# Nanobody replacements against UPF0122 protein JM47_00055

The target is UPF0122 protein JM47_00055 from Ureaplasma diversum.

Target sequence: MQTLDNLLYWIELFDSYFNLLTKRQVEYFRLHFFDDLSFTEIAEHLNVSKAAAFDGVEKVKKLLLKYEAALNLTIKRMKREQLYLTIEDQELVAKLKELD

Starting nanobody, numbered sequentially along its chain: QVQLQESGGGLVQAGGSLRLSCTTSGLTSVLLTMSWFRQAPGEEREFVGAISTSDGSTDYADSVKGRFTISRDNAKNTFYLQMNSLKTEDTAVYYCAAVPTFPSTSAEEYAYWGQGTQVTVSS

In silico complex, binder last:
Amino acid sequence: MQTLDNLLYWIELFDSYFNLLTKRQVEYFRLHFFDDLSFTEIAEHLNVSKAAAFDGVEKVKKLLLKYEAALNLTIKRMKREQLYLTIEDQELVAKLKELD
Amino acid sequence: QVQLQESGGGLVQAGGSLRLSCTTSGLTSVLLTMSWFRQAPGEEREFVGAISTSDGSTDYADSVKGRFTISRDNAKNTFYLQMNSLKTEDTAVYYCAAVPTFPSTSAEEYAYWGQGTQVTVSS
């Protein structure tokens, strides 16, 4: 069972890497993590078997962790956000975030 | 880059003890959970135990409770797996892993892994 904090971490990973996923993979992620659909409901929505729905979501999770292990974009963003909290010049922070 | 490096593996007789170390570097201030997993040949990675970096709380797989202890030395950026009363079924490659969120027994929740260290328990 996922806690709210683990769900937020999966969303942070998705935010970093959704452009590297296929349209179908994005659909699996959204239906499962944003819409909170069961695998039966995902299967009905996408007209696939329940096993295919489970495998589709699991493949997306594996890809997100693979990309993060290689690229570290999510953990680097988390560190940058910690640093931004210590900077008084908010115009500079906004400019830095555009590069993020 | 987050880097995790295990050490301390080796050959040990059943009933013996061994301490594994995992040294961490890079962006470690945001990691909230450090965990040990193990993998025997032909099997999936199995959760061994975890420690929270915030309060030091630990959790262990039933198969190792009472025999294994996880601890940290923040000054050295190192966490440890103390393994006592070792059994031949503890033979595996041991991996340290980390994540910036709460612990999980599923390896699929962890993005950052070391290369592993072999532990062999002879009868």
């Amino acid at each position: 069972m996922q806690t709210l904090d683990n769900l937020l971490y999966w969303i942070e990973l998705f935010d970093s890497y959704f452009n590297l996923l296929t349209k179908r993979q994005v659909e699996y992620f959204r239906l499962h993590f944003f819409d909170d659909l069961s695998f039966t409901e995902i299967a009905e929505h996408l007209n696939v078997s329940k096993a295919a729905a489970f495998d589709g979501v699991e493949k997306v999770k594996k890809l997100l962790l693979k990309y993060e292990a290689a690229l570290n974009l999510t953990i680097k963003r988390m560190k940058r956000e910690q640093l931004y909290l210590t900077i008084e010049d908010q115009e500079l922070v906004a400019k830095l975030k555009e590069l993020d | 880059q987050v880097q995790l490096q295990e050490s301390g593996g080796g050959l040990v007789q059943a009933g013996g003890s061994l301490r594994l170390s995992c040294t961490t570097s890079g962006l470690t201030s945001v990691l909230l959970t450090m965990s040990w997993f193990r993998q025997a040949p032909g099997e999936e990675r199995e959760f061994v135990g975890a420690i929270s970096t915030s309060d030091g709380s630990t959790d262990y797989a039933d198969s190792v409770k009472g025999r294994f202890t996880i601890s940290r030395d923040n000054a050295k950026n190192t966490f440890y797996l103390q393994m006592n009363s070792l059994k031949t079924e503890d033979t595996a490659v041991y991996y340290c892993a980390a994540v910036p969120t709460f612990p999980s027994t599923s390896a699929e929740e962890y993005a950052y892994w070391g290369q592993g260290t072999q532990v062999t328990v002879s009868s």

All structures and binding outcomes here are a model's in silico predictions about the interface, not measurements.

## CDR1 and CDR3 along the target's helices

Round 1. What happens on changing the binder's Leu27 to Glu in CDR1 and Pro103 to Glu in CDR3?

Result: The pair is predicted to be very damaging, so the starting design remains the baseline, the best design so far. Leu27 rests against target Ile75, Lys76 and Lys79, while Pro103 only grazes target Asn6. The variant, with two added negative charges, cannot be placed reliably, and this round cannot separate their effects.

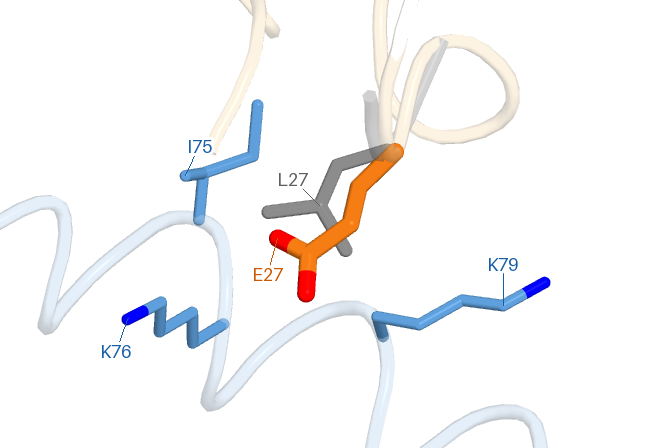
Leu27 to Glu is overlaid on the baseline pose, with the old side chain gray, the new one orange and target Ile75, Lys76 and Lys79 blue. These views use one predicted model apiece and draw its polar contacts as dashes; the text counts only contacts that most of the models share.

Round 2. How does the binder fare with Tyr112 to Lys in CDR3?

Result: It underperforms badly in silico. Tyr112 hydrogen-bonds to target Glu68 and lies against both that residue and Ile75. Lysine could in principle pair with the glutamate, yet no dependable pose emerges, suggesting that a flexible, charged chain cannot stand in for the ring and its hydroxyl.

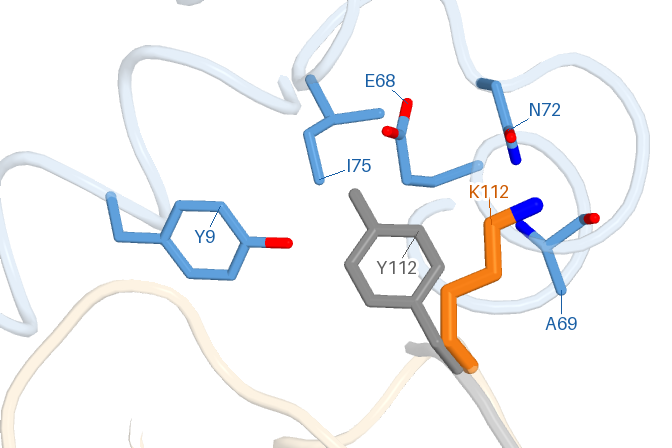
Tyr112 to Lys is overlaid on the baseline pose near target Tyr9, Glu68 and Ile75.

Round 3. What comes of Leu27 to Gly with Leu31 to Ile, both in CDR1?

Result: These replacements are predicted to be harmful. Both leucines touch target Ile75, and Leu27 also reaches Lys76 and Lys79. Glycine removes a side chain and loosens the backbone, while isoleucine moves a branch point. Either could disturb the fit, but the new contacts are uncertain.

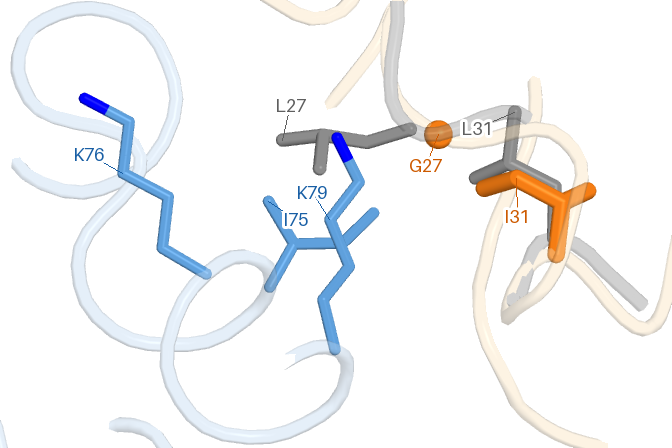
Leu27 to Gly and Leu31 to Ile appear beside target Ile75, Lys76 and Lys79.

Round 4. What about Leu27 to Phe with Leu31 to Ala?

Result: This variant underperforms in silico by a wide margin and has no trustworthy pose. Of the two binder leucines that meet target Ile75, one becomes a bulky ring and the other shrinks to a methyl group. Keeping both nonpolar is apparently not enough.

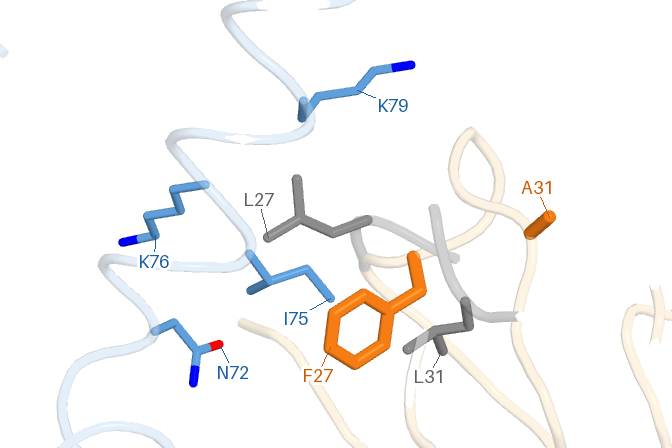
Leu27 to Phe and Leu31 to Ala are overlaid on the baseline pose near target Ile75, Lys76 and Lys79.

Round 5. How does CDR3 respond to Pro100 to Tyr and Ala111 to Leu?

Result: The combination is predicted to be very harmful. In the baseline, Pro100 nestles against target Tyr9 and Met78, and Ala111 against target Glu68. Larger side chains may crowd these sites, and losing proline may relax the loop, but the model offers no reliable complex to check.

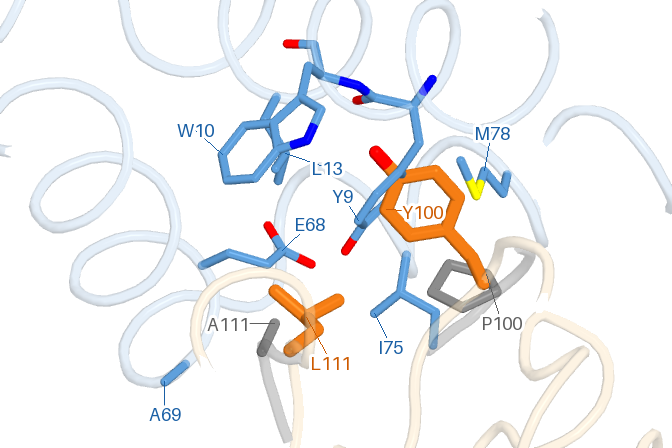
Pro100 to Tyr and Ala111 to Leu are overlaid on the baseline pose near target Tyr9, Glu68 and Met78.

Round 6. What follows from Tyr110 to Phe and Tyr112 to Ser in CDR3?

Result: The design underperforms severely in silico, and its placement is unresolved. Tyr110, which only brushes target Leu65, loses its hydroxyl. Tyr112 loses the ring that lies on target Glu68 and Ile75, and serine is probably too short to keep the Glu68 hydrogen bond. Round 2 makes position 112 the likelier cause, without clearing position 110.

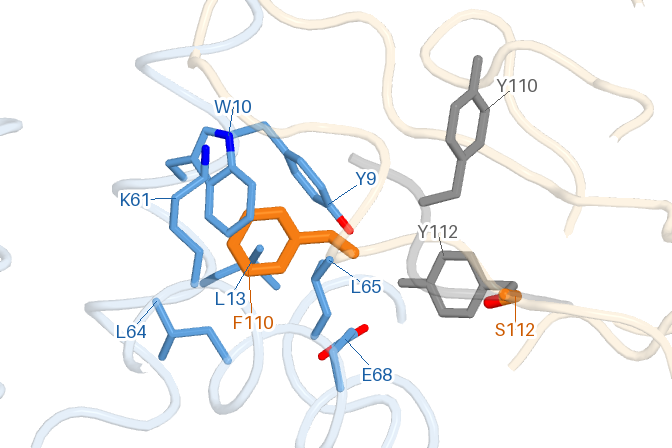
Tyr110 to Phe and Tyr112 to Ser are overlaid on the baseline pose near target Tyr9, Leu65 and Glu68.

## Around target Asp5, Tyr9 and Ile75

Round 7. What is the effect of Leu32 to Lys in CDR1 with Phe102 to Ser in CDR3?

Result: The pair is predicted to be advantageous, and both replacements enter the baseline. Leu32 has no consistent target contact, whereas Lys32 just reaches target Asp5. Phe102 leans on Asp5 and makes a backbone hydrogen bond to target Asn6. Ser102 instead forms two hydrogen bonds with Asp5, one involving backbone, and binder Thr101 now settles against Asp5 too. A hydroxyl and a nearby positive charge plausibly suit this acidic spot better than two hydrophobic groups, though neither replacement can be credited alone.

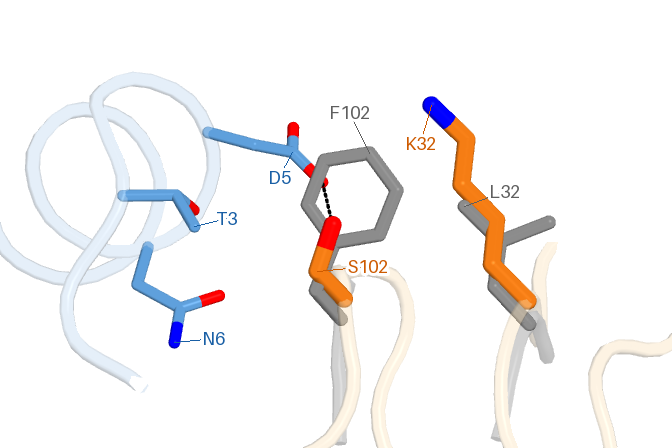
Leu32 to Lys and Phe102 to Ser appear with target Thr3, Asp5 and Asn6.

Round 8. How does the binder fare with Leu27 to Tyr and Pro100 to Met?

Result: In silico, it greatly underperforms the new baseline. A larger ring replaces the CDR1 leucine beside target Ile75, Lys76 and Lys79, and a flexible chain replaces the rigid CDR3 proline on target Tyr9 and Met78. Without a credible pose, the cause stays open.

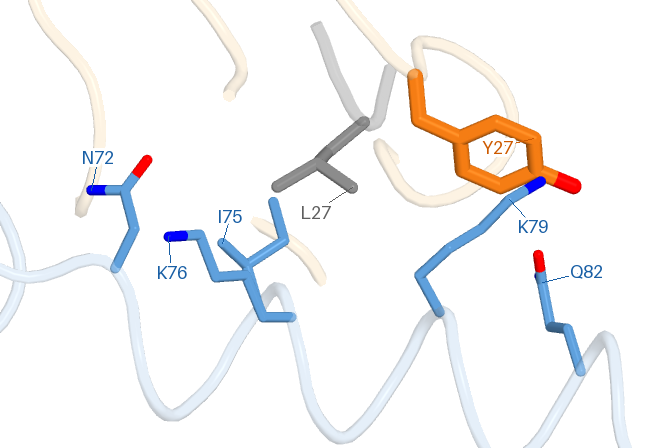
Leu27 to Tyr is overlaid on the baseline pose near target Ile75, Lys76 and Lys79.

Round 9. What does Lys32 to Arg do in CDR1?

Result: It is predicted to be harmful, so Lys32 stays. Arginine turns a glancing contact with target Asp5 into a salt bridge. Elsewhere, however, binder Gln1 loses its hydrogen bond and packing with target Asn72, and binder Thr101 no longer rests on Asp5. Accommodating the larger charged group may shift the binder, costing more than the bridge returns.

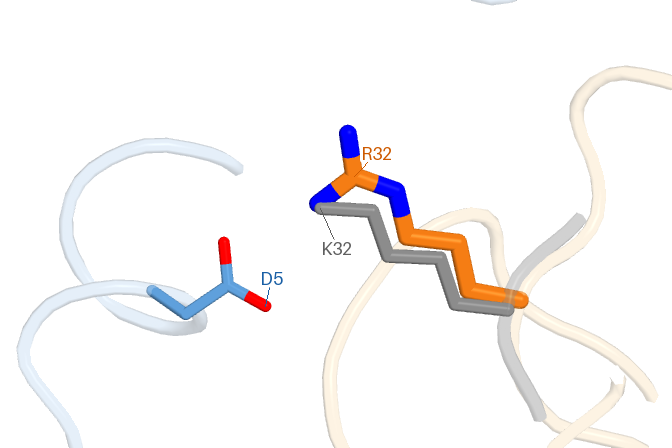
Lys32 to Arg appears beside target Asp5.

Round 10. What comes of Val30 to Ile in CDR1 and Tyr110 to Thr in CDR3?

Result: Together they are predicted to be highly damaging, leaving the pose uncertain. Val30 sits among target Ile75, Met78 and Lys79, where an extra carbon may not fit. Tyr110 hardly meets target Leu65, but its ring could support the binder's own loop. Neither explanation is tested separately.

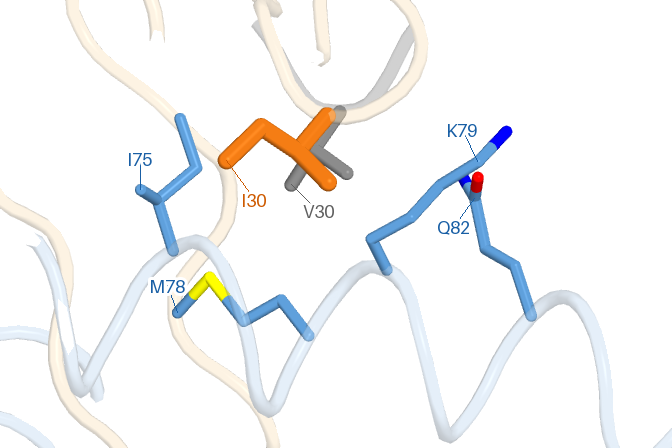
Val30 to Ile is overlaid on the baseline pose near target Ile75, Met78, Lys79 and Gln82.

Round 11. What happens with Tyr112 to Ile in CDR3?

Result: Isoleucine underperforms heavily in silico and yields no reliable complex. In this baseline, Tyr112 hydrogen-bonds to target Tyr9 and Glu68 while lying against Glu68 and Ile75. An isoleucine side chain cannot make those bonds or offer a flat face, so hydrophobic bulk alone seems insufficient.

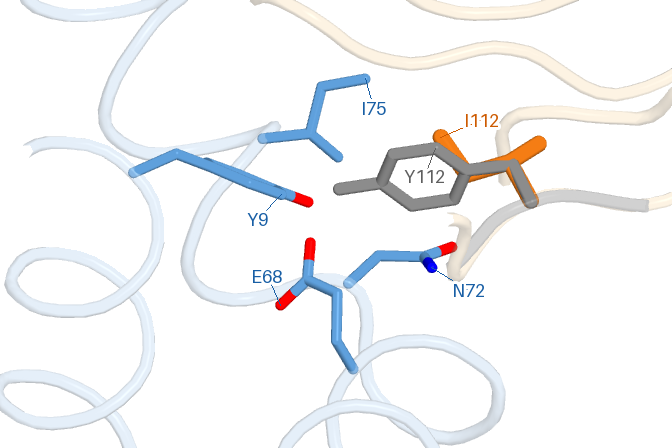
Tyr112 to Ile appears among target Tyr9, Glu68, Asn72 and Ile75.

Round 12. What is the effect of Leu27 to Glu alone in CDR1?

Result: The replacement is predicted to be helpful and joins the baseline. Glu27 keeps leucine's contacts with target Lys76 and Lys79 but drops the one with Ile75. Binder Leu31 also eases away from Ile75, while binder Pro100 gains contact with it. A negative charge plausibly suits the two lysines, although no salt bridge appears. This casts suspicion on Pro103 to Glu in round 1, with the caveat that the baseline has since changed.

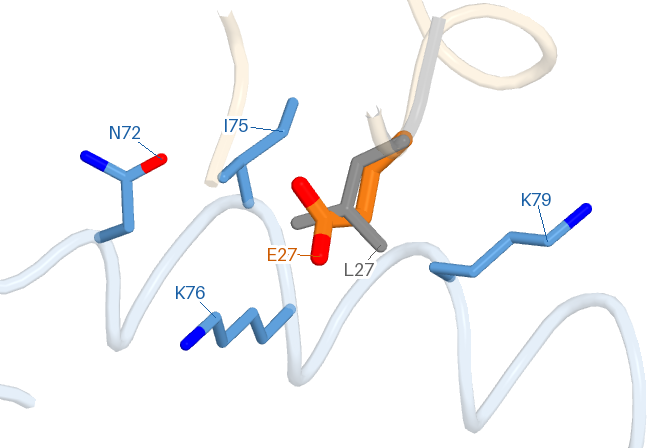
Leu27 to Glu appears beside target Asn72, Ile75, Lys76 and Lys79.

## CDR3 near target Tyr9, Glu58 and Lys62

Round 13. How does CDR3 respond to Val99 to Ala?

Result: The replacement is predicted to be tolerated, with no clear gain, and the baseline is unchanged. Val99 touches target Tyr9 in the starting design but has no persistent target contact by now, and neither does alanine. That may explain the indifference to trimming it. Binder Glu27 picks up contact with target Ile75, to no evident benefit.

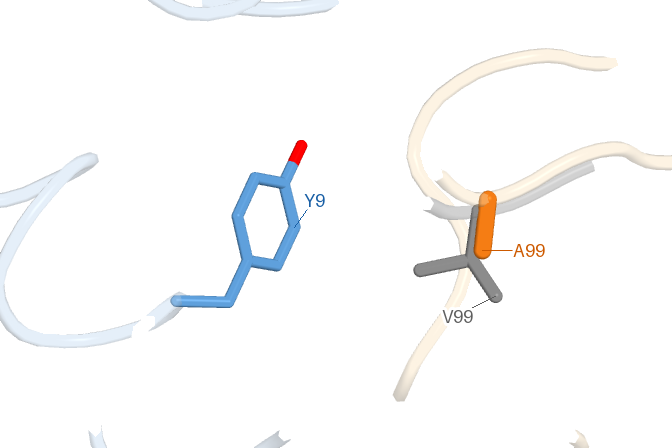
Val99 to Ala appears near target Tyr9.

Round 14. What follows from Val99 to Ala together with Glu108 to Leu in CDR3?

Result: This design outperforms the baseline in silico, and both replacements carry forward. Glu108 sits close to target Glu58, where like charges are expected to repel. Leu108 removes that charge and lies against target Lys62, whose long side chain offers some nonpolar surface. Position 99 still makes no lasting contact. Since Ala99 alone is neutral on the same baseline, Leu108 probably supplies the gain.

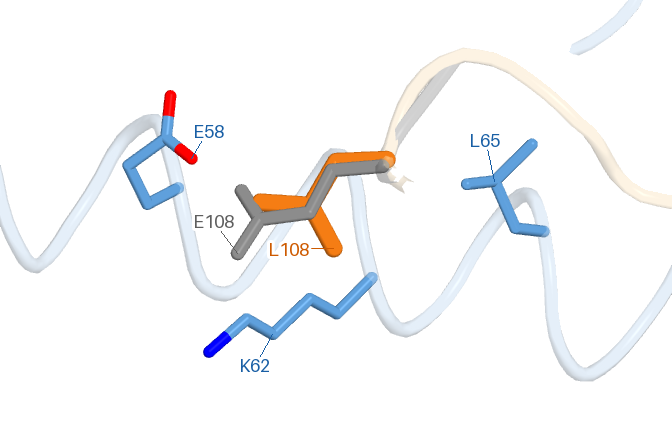
Glu108 to Leu appears with target Glu58, Lys62 and Leu65.

## The loops facing target Tyr9, Ile75 and Met78

Round 15. What comes of Leu31 to Thr in CDR1 and Pro100 to Gly in CDR3?

Result: The pair is predicted to be severely damaging, and the model cannot settle on a placement. Leu31 now only skims target Ile75, whereas Pro100 fits against target Tyr9, Ile75 and Met78. Glycine gives up both proline's nonpolar ring and its backbone restraint, making it the more plausible cause, though threonine may contribute.

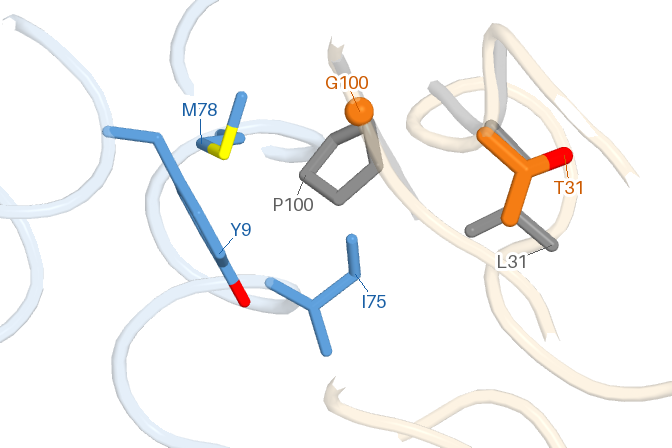
Leu31 to Thr and Pro100 to Gly are overlaid on the baseline pose near target Tyr9, Ile75 and Met78.

Round 16. How does the binder fare with Ser29 to His in CDR1 and Tyr112 to His in CDR3?

Result: It underperforms sharply in silico, with no dependable pose. Ser29 hydrogen-bonds to target Lys79 and Gln82, and Tyr112 to target Tyr9 and Glu68. Histidine can form hydrogen bonds too, but it is bulkier than serine and shorter than tyrosine, so the geometry could fail at either site.

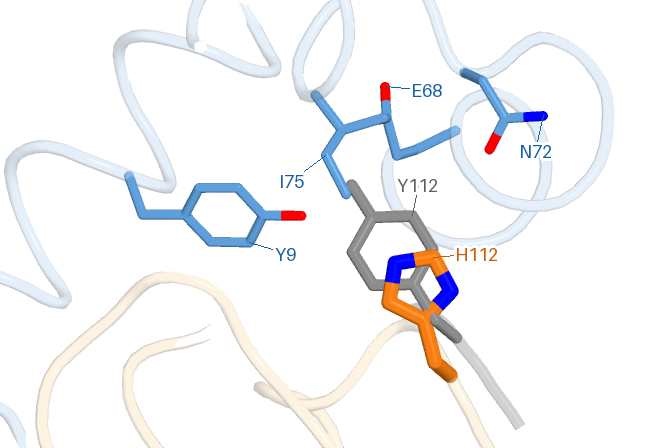
Tyr112 to His appears among target Tyr9, Glu68, Asn72 and Ile75.

Round 17. What happens with Pro100 to Tyr and Tyr110 to Glu in CDR3?

Result: These replacements are predicted to be very harmful, and the baseline stands. Tyrosine may be too large for proline's place against target Tyr9, Ile75 and Met78. Glutamate puts a charge where Tyr110 lightly touches the target's nonpolar Leu65. Both ideas remain inferences, as the variant cannot be positioned with confidence.

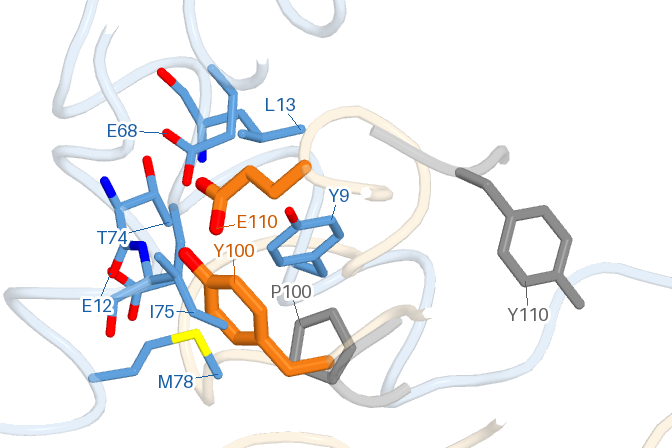
Pro100 to Tyr and Tyr110 to Glu are overlaid on the baseline pose near target Tyr9, Glu68, Ile75 and Met78.

## The whole interface

The best design is the one from round 14, which far outperforms the starting nanobody in silico. It carries Leu27 to Glu, Leu32 to Lys, Val99 to Ala, Phe102 to Ser and Glu108 to Leu, and its interface is modelled with confidence.

Final sequence: QVQLQESGGGLVQAGGSLRLSCTTSGETSVLKTMSWFRQAPGEEREFVGAISTSDGSTDYADSVKGRFTISRDNAKNTFYLQMNSLKTEDTAVYYCAAAPTSPSTSALEYAYWGQGTQVTVSS

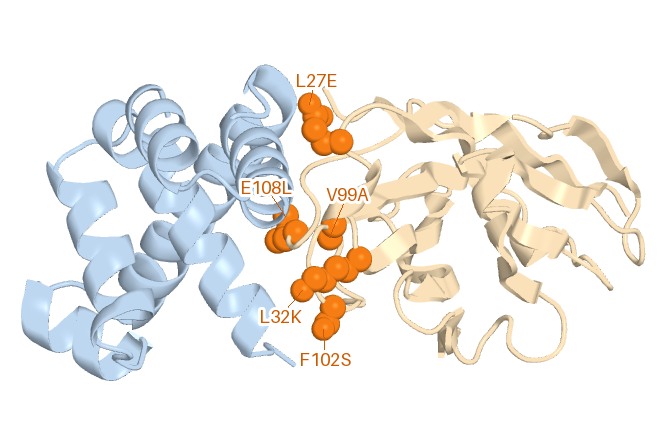
The whole final complex shows the target in pale blue and the binder in pale orange, with side chains that differ from the start as orange spheres.

What does this target want from a binder?

The predictions favor a core of binder Tyr112, Pro100 and Val30 against the target surface formed by Tyr9, Glu68, Ile75 and Met78. The evidence is clearest for Tyr112, whose ring packs while its hydroxyl hydrogen-bonds. Compact, nonpolar Pro100 and Val30 also look worth keeping, although they are only ever replaced alongside other residues. Supporting contacts run from binder Gln1 and Val2 to target Asn72, from binder Ser29 to target Lys79 and Gln82, and from binder Glu109 to target Trp10 and Lys61. Binder Thr101 lies across target Asp5, Asn6 and Tyr9, and binder Ala111 against target Glu68.

Around that core, the predictions favor side chains suited to the local charge: acidic Glu27 beside target Lys76 and Lys79, small polar Ser102 together with Lys32 near target Asp5, and uncharged Leu108 near target Glu58 and Lys62. Binder position 99 accepts valine or alanine. They disfavor replacing Tyr112, paired changes that remove Pro100, Leu31 or Tyr110, and arginine at position 32, whose new salt bridge comes with contacts lost elsewhere.